Interviewer: The target is a carboxypeptidase regulatory-like domain-containing protein from Acinetobacter.

Target sequence: MPLKLIRNLPPKGKQIITTMNQNQGFGMVKGTTKQKGNTYSSVPVCIFRRDNRLLLWETTSKEDGSYFFRNLAVGLECFVIAFDPNKHFNALIQDRVIVK

Starting nanobody sequence: EVQLLESGGGEVQPGGSLRLSCAASGFTFGDVITSWYRQAPGKQREWVSTILPTGTTYYAESVKGRFTISRDNAKNTLYLQMSSLRAEDTAVYYCAKLVPEDDDSGNSPTISYYWGQGTLVTVKP

Predicted complex (target, then binder):
């Protein structure tokens, strides 16, 4: 599993040596999507960097309502937005989420 | 300044197709969350479809399988391809940019919506 530098091409069959940017690391954010205290599955969830509002990742909550974001820099301060597709894509926000 | 301009609306028979376009200035569609909404006469504005910067798409249940959201980042244009149109699809259609913004106090962000003027789609009975 040696790392080979062929070309710096994103999502290709070539292996790329890149510098990990300041948003990347081995930290994680996890949570659940709920509606009135009940599990709410298949909800779009996005995580943003707090200070510049940069979208870092997106996912969809699972059947049990769980979601997680991996490969984030530990200590990064974020906010998480869930969009409720059954209520006009309304946003629900969890602020000041610290990557652990 | 951010501007959104919808076009491509018109009159169509049931079962027909239309493609709506939204041209943008002041931002790039590939960088932000963008959506289509619609408002029928006498009703509240309702969500139709969203595309994320990553290209992931979401649809209201009433339009799944009939409508397709897409964008062309080179032309900075958002599209809504509508097919199998029904009378209940008659509405003014709006392109929207959804932006997380802080309040003045630095509290939790909220979503700000930036709207175009809309384009009318009429499906004849």
């Amino acid at each position: 599993m040696p790392l080979k530098l062929i070309r710096n091409l994103p999502p290709k069959g070539k292996q790329i040596i890149t510098t990990m940017n300041q948003n990347q690391g081995f930290g994680m954010v996890k949570g659940t999507t709920k509606q009135k205290g009940n599990t709410y599955s298949s909800v779009p969830v996005c995580i943003f960097r707090r200070d510049n509002r940069l979208l870092l990742w997106e996912t969809t909550s699972k059947e049990d309502g769980s979601y997680f974001f991996r490969n984030l820099a530990v200590g990064l301060e974020c906010f998480v937005i869930a969009f409720d597709p059954n209520k006009h894509f309304n946003a629900l926000i969890q602020d000041r989420v610290i990557v652990k | 300044e951010v501007q959104l301009l919808e076009s491509g609306g018109g009159e169509v028979q049931p079962g027909g197709s239309l493609r709506l376009s939204c041209a943008a200035s002041g931002f790039t569609f590939g960088d932000v969350i963008t959506s289509w909404y619609r408002q029928a006469p006498g009703k509240q504005r309702e969500w139709v479809s969203t595309i994320l910067p990553t290209g992931t798409t979401y649809y209201a249940e009433s339009v799944k399988g009939r409508f397709t959201i897409s964008r062309d980042n080179a032309k900075n244009t958002l599209y809504l391809q509508m097919s199998s149109l029904r009378a209940e699809d008659t509405a003014v259609y709006y392109c929207a940019k959804l932006v997380p913004e802080d309040d003045d106090s630095g509290n939790s962000p909220t979503i700000s919506y930036y709207w175009g003027q809309g384009t009318l789609v009429t499906v004849k009975p």

Designer: All structures and binding outcomes here are computed predictions, not measurements.

Interviewer: How does the binder fare with L52K+N107D?

Designer: It ranks far lower. Originally, Leu52 in CDR2 rests against target Glu58, and Asn107 in CDR3 makes a backbone hydrogen bond to target Arg50. The variant has no reliable pose, and either substitution could be responsible.

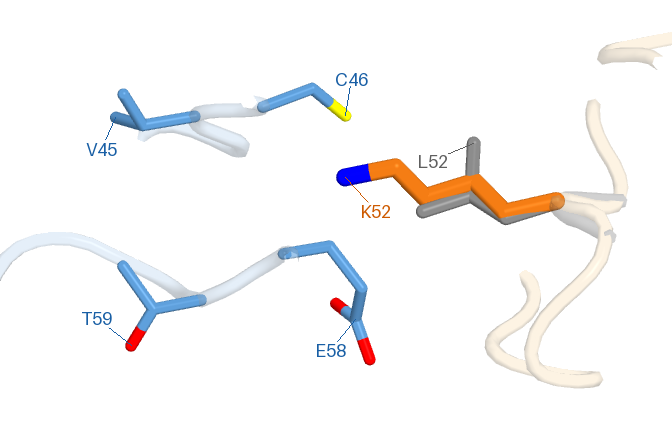
L52K is overlaid on the earlier pose, with the old side chain gray, the new one orange, and target residues including Cys46 and Glu58 blue. Only one of the repeated predictions is pictured each time, with dashes for its possible hydrogen bonds; the discussion ignores those that don't recur across predictions.

Interviewer: And L52K alone?

Designer: That also ranks far lower, with no dependable placement. Lysine might seem a natural partner for target Glu58, but leucine's contact there is one of packing. I infer that this spot suits a compact nonpolar side chain better than a long charged one.

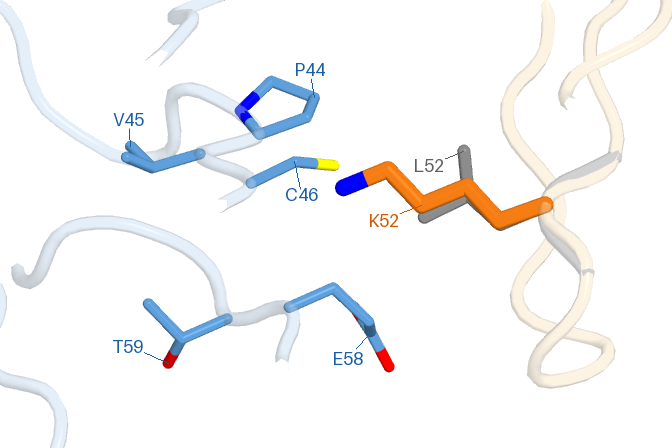
L52K is laid onto the earlier pose beside target Pro44, Cys46 and Glu58.

Interviewer: What does D102E do in CDR3?

Designer: The ranking is about the same, so the start remains the working design. Binder Asp102 forms salt bridges with target Arg50 and Arg53, whereas the longer glutamate only grazes Arg53. Those bridges appear dispensable, at least while the negative charge stays.

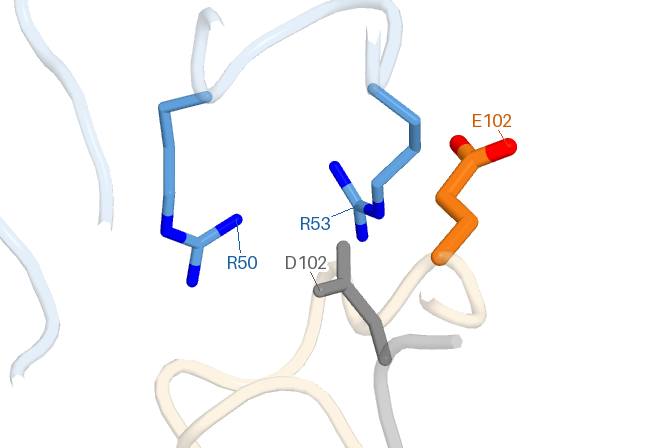
D102E is shown with target Arg50 and Arg53.

Interviewer: What about P100D+D102E?

Designer: The modelled interface deteriorates sharply, leaving the pose uncertain. Pro100 in CDR3 normally lies against target Phe48 and Phe79, with a backbone hydrogen bond to Arg53. Since D102E alone is neutral, P100D is the likely cause, perhaps because a carboxylate loses water against those aromatic rings without compensation.

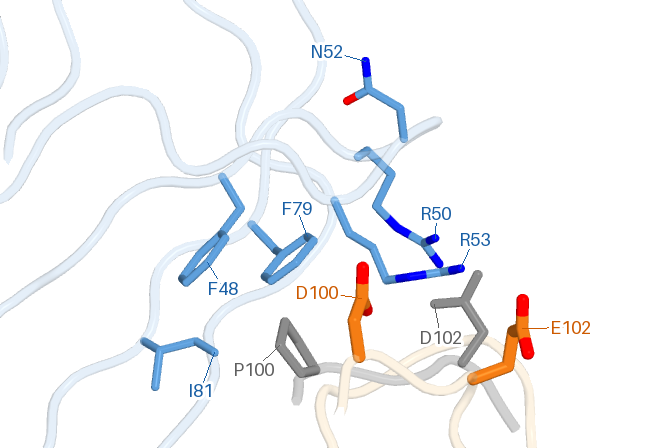
P100D+D102E is overlaid on the earlier pose near target Phe48, Arg50, Arg53 and Phe79.

Interviewer: How does L98N turn out?

Designer: It ranks far lower and cannot be placed reliably. Leu98 in CDR3 only brushes target Phe83 and Phe89, so its contacts don't explain so large a loss. It may help support the loop.

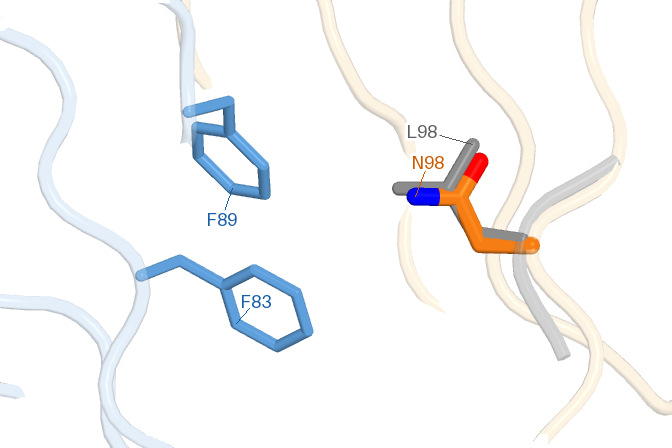
L98N is laid onto the earlier pose beside target Phe83 and Phe89.

Interviewer: And T56S+I111P?

Designer: There is a large deterioration, with no trustworthy pose. In the working design, Thr56 in CDR2 hydrogen bonds to target Glu58, and Ile111 in CDR3 sits against target Ile81 and Ala91. Proline could reduce that packing and constrain the backbone, but the pair doesn't isolate its effect.

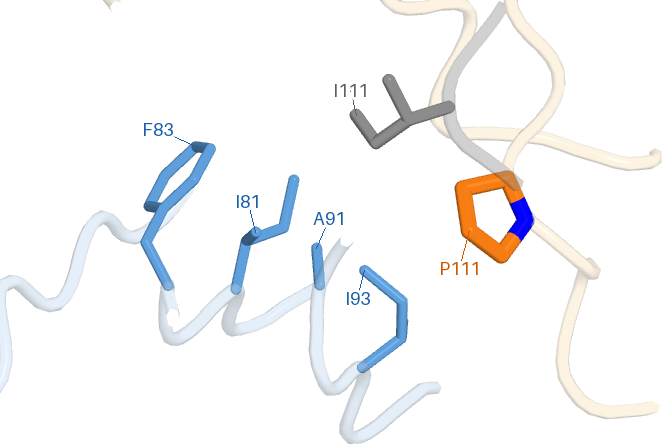
I111P appears with target Ile81, Phe83, Ala91 and Ile93.

Interviewer: What happens with T110R?

Designer: This variant ranks far lower, and its position on the target is unresolved. Thr110 in CDR3 has only a glancing contact with target Ile93, which explains little. Arginine may be too bulky or too charged for that nonpolar neighbour.

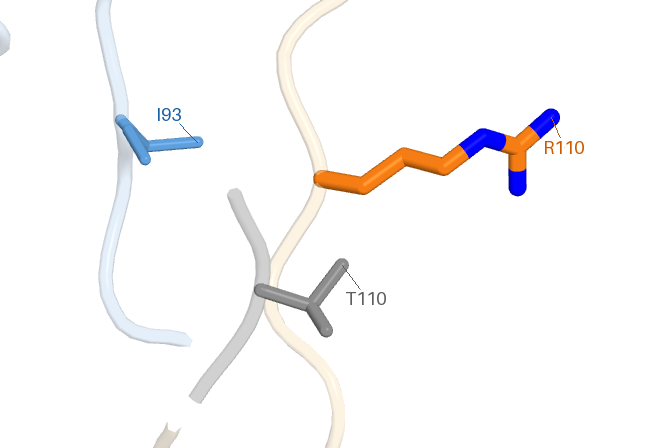
T110R is shown beside target Ile93.

Interviewer: How about P100D+I111K?

Designer: The modelled interface deteriorates badly, and no credible pose emerges. Both CDR3 substitutions put charges where nonpolar side chains meet the target, at Phe48 and Phe79 for position 100 and at Ile81 and Ala91 for 111. Burying either charge could be costly.

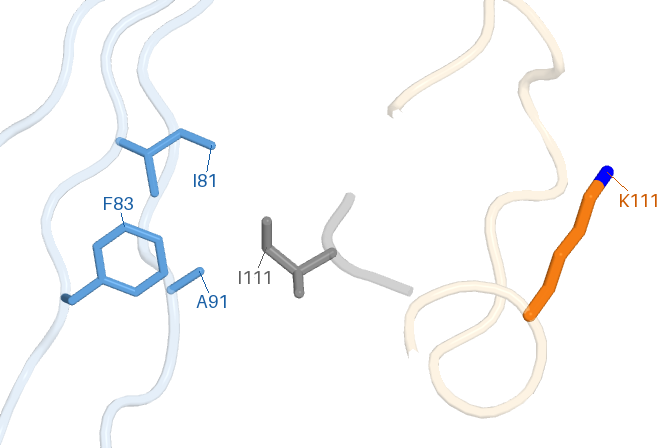
I111K is overlaid on the earlier pose with target Ile81, Phe83 and Ala91.

Interviewer: And P100L?

Designer: The ranking holds roughly steady, and the working design keeps proline. Leucine still covers target Phe48 and Phe79, and leans on Arg53 in place of the backbone hydrogen bond. The pose shifts: binder Leu98 and Ile111 gain packing with target Phe83 and Ile93 respectively, while binder Asp102 loses its bridge to target Arg50. A modest nonpolar replacement seems tolerable here.

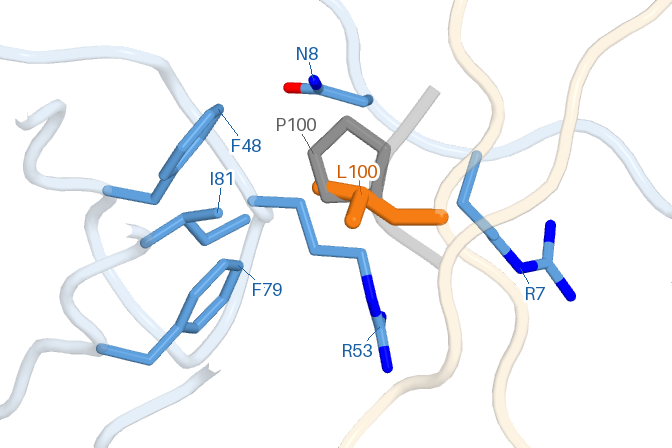
P100L is shown near target Phe48, Arg53 and Phe79, with the old binder laid onto the new pose.

Interviewer: What does Y58S do in CDR2?

Designer: It ranks far lower, without a dependable pose. Binder Tyr58 lays its ring against target Pro44 and Phe89 and hydrogen bonds to Thr60. Serine keeps a hydroxyl but probably lacks the reach for either job.

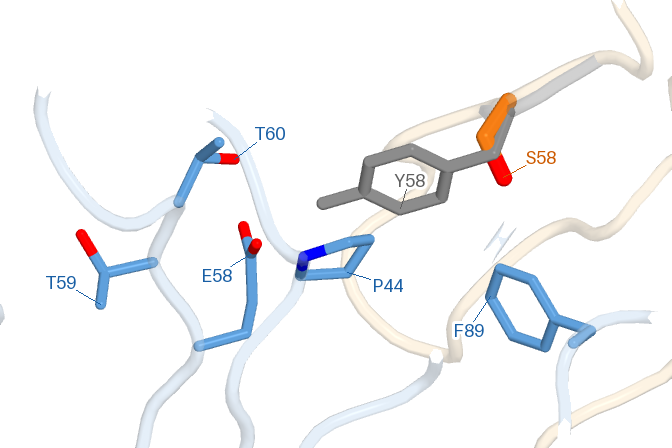
Y58S is overlaid on the earlier pose near target Pro44, Thr60 and Phe89.

Interviewer: And Y58L?

Designer: It ranks lower, a milder loss than with serine, though its placement is also uncertain. Leucine might preserve some packing against target Pro44 and Phe89, but its side chain cannot hydrogen bond to Thr60. Tyrosine seems to suit this site by offering both bulk and a polar tip.

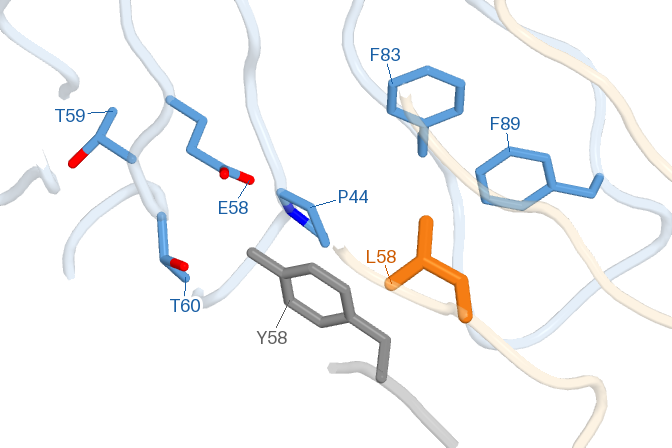
Y58L appears with target Pro44, Thr60, Phe83 and Phe89.

Interviewer: What comes of T50S+I111K?

Designer: The modelled interface deteriorates greatly, and the new contacts can't be read reliably. Thr50 in CDR2 loses a methyl group where it meets target Phe89, while lysine brings charge toward target Ile81 and Ala91. Replacing binder Ile111 again accompanies a loss, but again with another substitution.

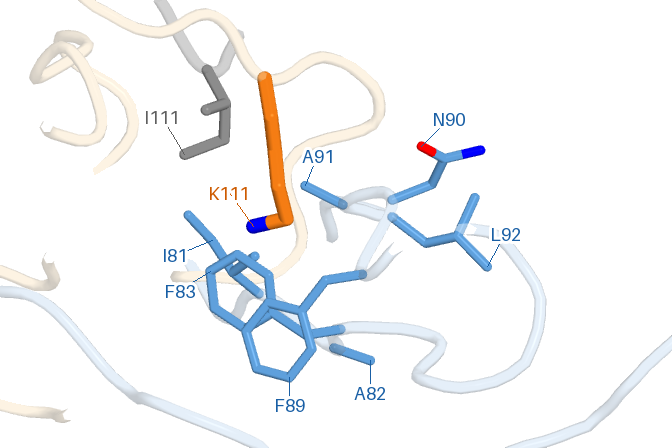
I111K is laid onto the earlier pose near target Ile81, Phe83, Phe89 and Ala91.

Interviewer: How does D102G+G106Y fare?

Designer: It ranks far lower, with no convincing pose. Glycine removes the CDR3 charge that pairs with target Arg50 and Arg53. Tyrosine adds bulk at binder Gly106, which only skims target Arg50 and Arg96. Lost attraction or an altered loop shape could each contribute.

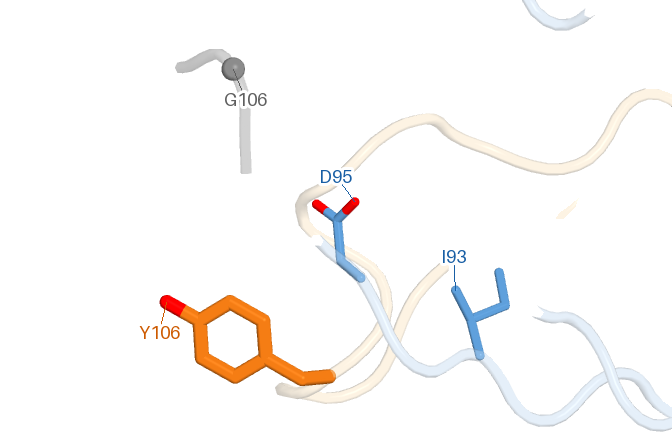
G106Y is overlaid on the earlier pose beside target Ile93 and Asp95.

Interviewer: And S108N+P109D?

Designer: The deterioration is large, and the pose is unresolved. In the working design's CDR3, Ser108 touches target Asp95, and Pro109 nestles against target Arg50, Phe79 and Asp95. The new aspartate may repel Asp95 and suit the aromatic ring poorly, though S108N could matter too.

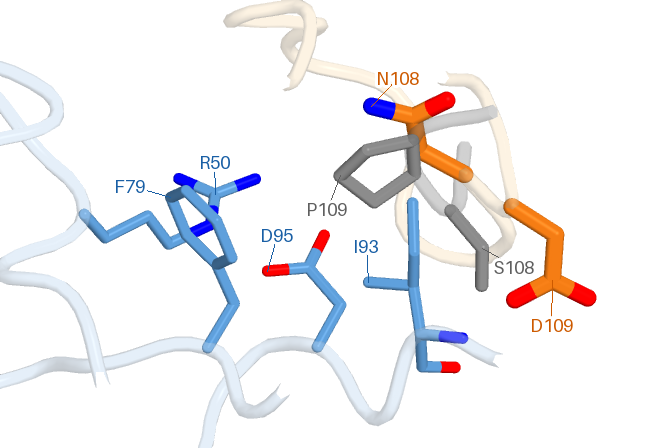
S108N+P109D is shown with target Arg50, Phe79, Ile93 and Asp95.

Interviewer: What happens with T54L?

Designer: It ranks far higher and becomes the working design. Thr54 in CDR2 touches and hydrogen bonds to target Glu58. Leucine keeps that packing, makes a backbone hydrogen bond to Glu58 and reaches target Trp57. Binder Gly55 also gains a backbone hydrogen bond to Glu58. The benefit plausibly comes from covering the tryptophan with a nonpolar side chain while the loop still satisfies its polar neighbour.

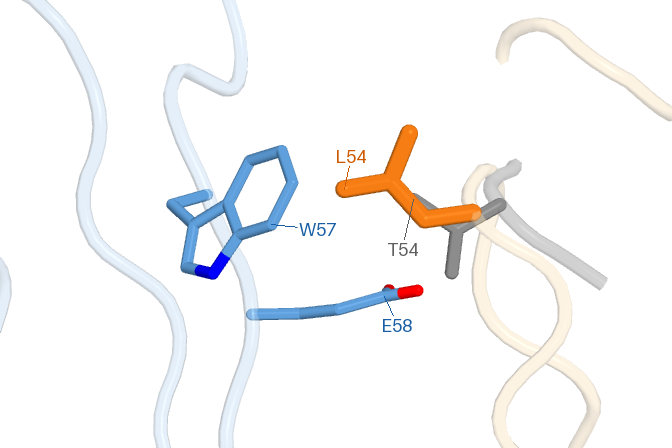
T54L is shown with target Trp57 and Glu58.

Interviewer: On that background, what does P100F+P109I do?

Designer: It ranks lower and is not kept. In CDR3, Phe100 retains proline's contacts and adds packing with target Arg53 and Ile81. Binder Ile109 keeps target Arg50 and Phe79 and adds Ile93 and Asp95, the latter with a backbone hydrogen bond. Despite other gains, binder Tyr37 loses its hydrogen bond to target His88, and binder Trp47 and Leu54 lose packing with target Pro85 and Trp57 respectively. Extra bulk in CDR3 may compromise the fit elsewhere.

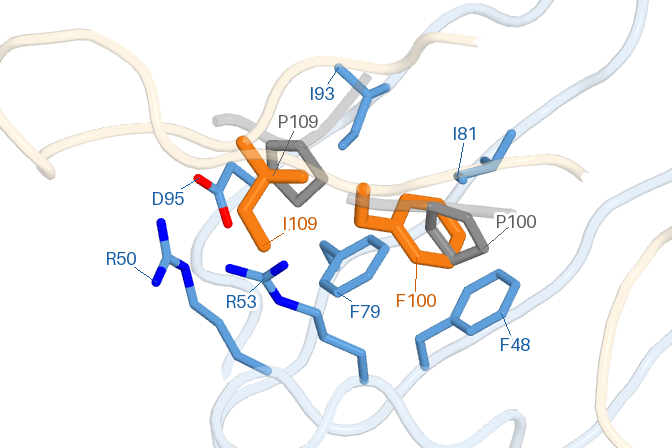
P100F+P109I appears with target Phe48, Arg50, Phe79, Ile81 and Ile93.

Interviewer: And T56S+P109I?

Designer: The modelled interface improves, so both substitutions join T54L in the working design. Binder Ser56 keeps threonine's hydrogen bond to target Glu58 and adds packing and a backbone hydrogen bond there. Binder Ile109 extends proline's contacts with target Arg50 and Phe79 to Arg53 and Ile93. Binder Leu54 also reaches target Leu55, although binder Ser108 and Ile111 lose target Asp95 and Ile81 respectively. A closer CDR2 fit, broader nonpolar contact in CDR3, or both could explain the gain.

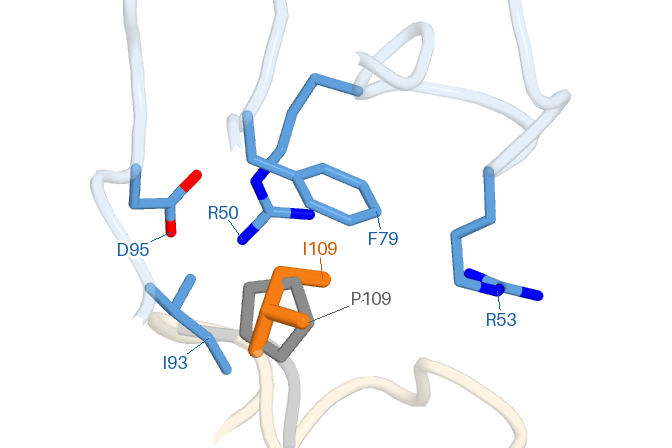
P109I is shown with target Arg50, Arg53, Phe79 and Ile93.

Interviewer: How about P53I+P100F?

Designer: It ranks far lower, so the working design stands. In CDR2, Ile53 keeps proline's contact with target Leu55 and adds Phe48. Binder Phe100 meets target Phe48, Phe79 and Ile81, as proline now does, and adds a backbone hydrogen bond to Arg53. Binder Ile111 trades target Ala91 for Ile81, and other CDR3 contacts appear. These changes don't explain the drop, though two enlarged side chains might crowd target Phe48.

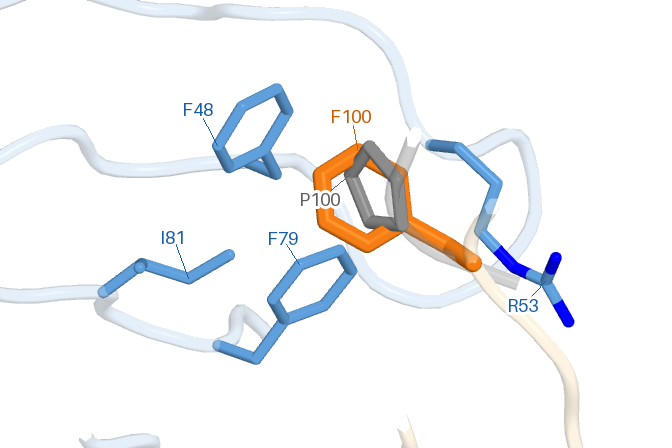
P100F appears with target Phe48, Arg53, Phe79 and Ile81.

Interviewer: Which design is best overall?

Designer: The one carrying T54L+T56S+P109I. It ranks far higher than the start, and its interface is predicted with moderate confidence.

Final sequence: EVQLLESGGGEVQPGGSLRLSCAASGFTFGDVITSWYRQAPGKQREWVSTILPLGSTYYAESVKGRFTISRDNAKNTLYLQMSSLRAEDTAVYYCAKLVPEDDDSGNSITISYYWGQGTLVTVKP

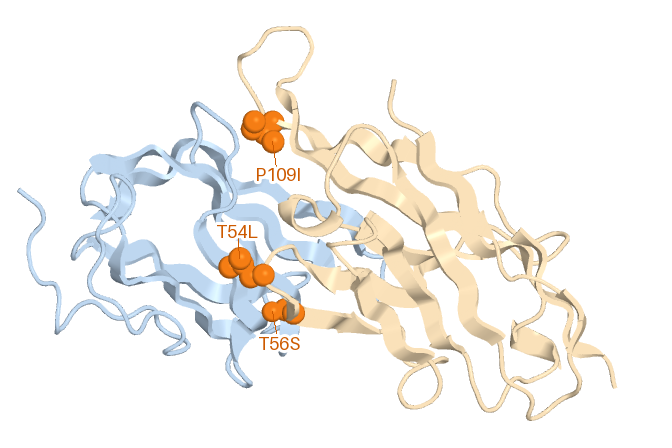
The whole final complex shows the target pale blue, the binder pale orange, and the side chains of T54L+T56S+P109I as orange spheres.

Interviewer: What does this target want from a binder?

Designer: The predictions favor nonpolar cover for its strands, with hydrogen bonds around target Glu58. In CDR2, the clearest gain is Leu54 against target Trp57. Binder Leu52 and Tyr58 are favored over the replacements tried, while the small polar Ser56 and the branched nonpolar Ile109 are supported as a pair.

In CDR3, they favor a modest nonpolar side chain at 100, facing target Phe48 and Phe79, and keeping binder Leu98, Thr110 and probably Ile111. Binder Asp102 pairs with target Arg50 and Arg53, though those exact bridges seem optional. Framework Tyr37 and Trp47 meet the target around His88, but their importance is untested.

The predictions disfavor lysine at binder position 52, asparagine at 98, arginine at 110 and losing the tyrosine at 58. On the weaker evidence of paired substitutions, they also disfavor charge at 100, 109 or 111 and phenylalanine at 100, where added local contacts come with a lower ranking overall.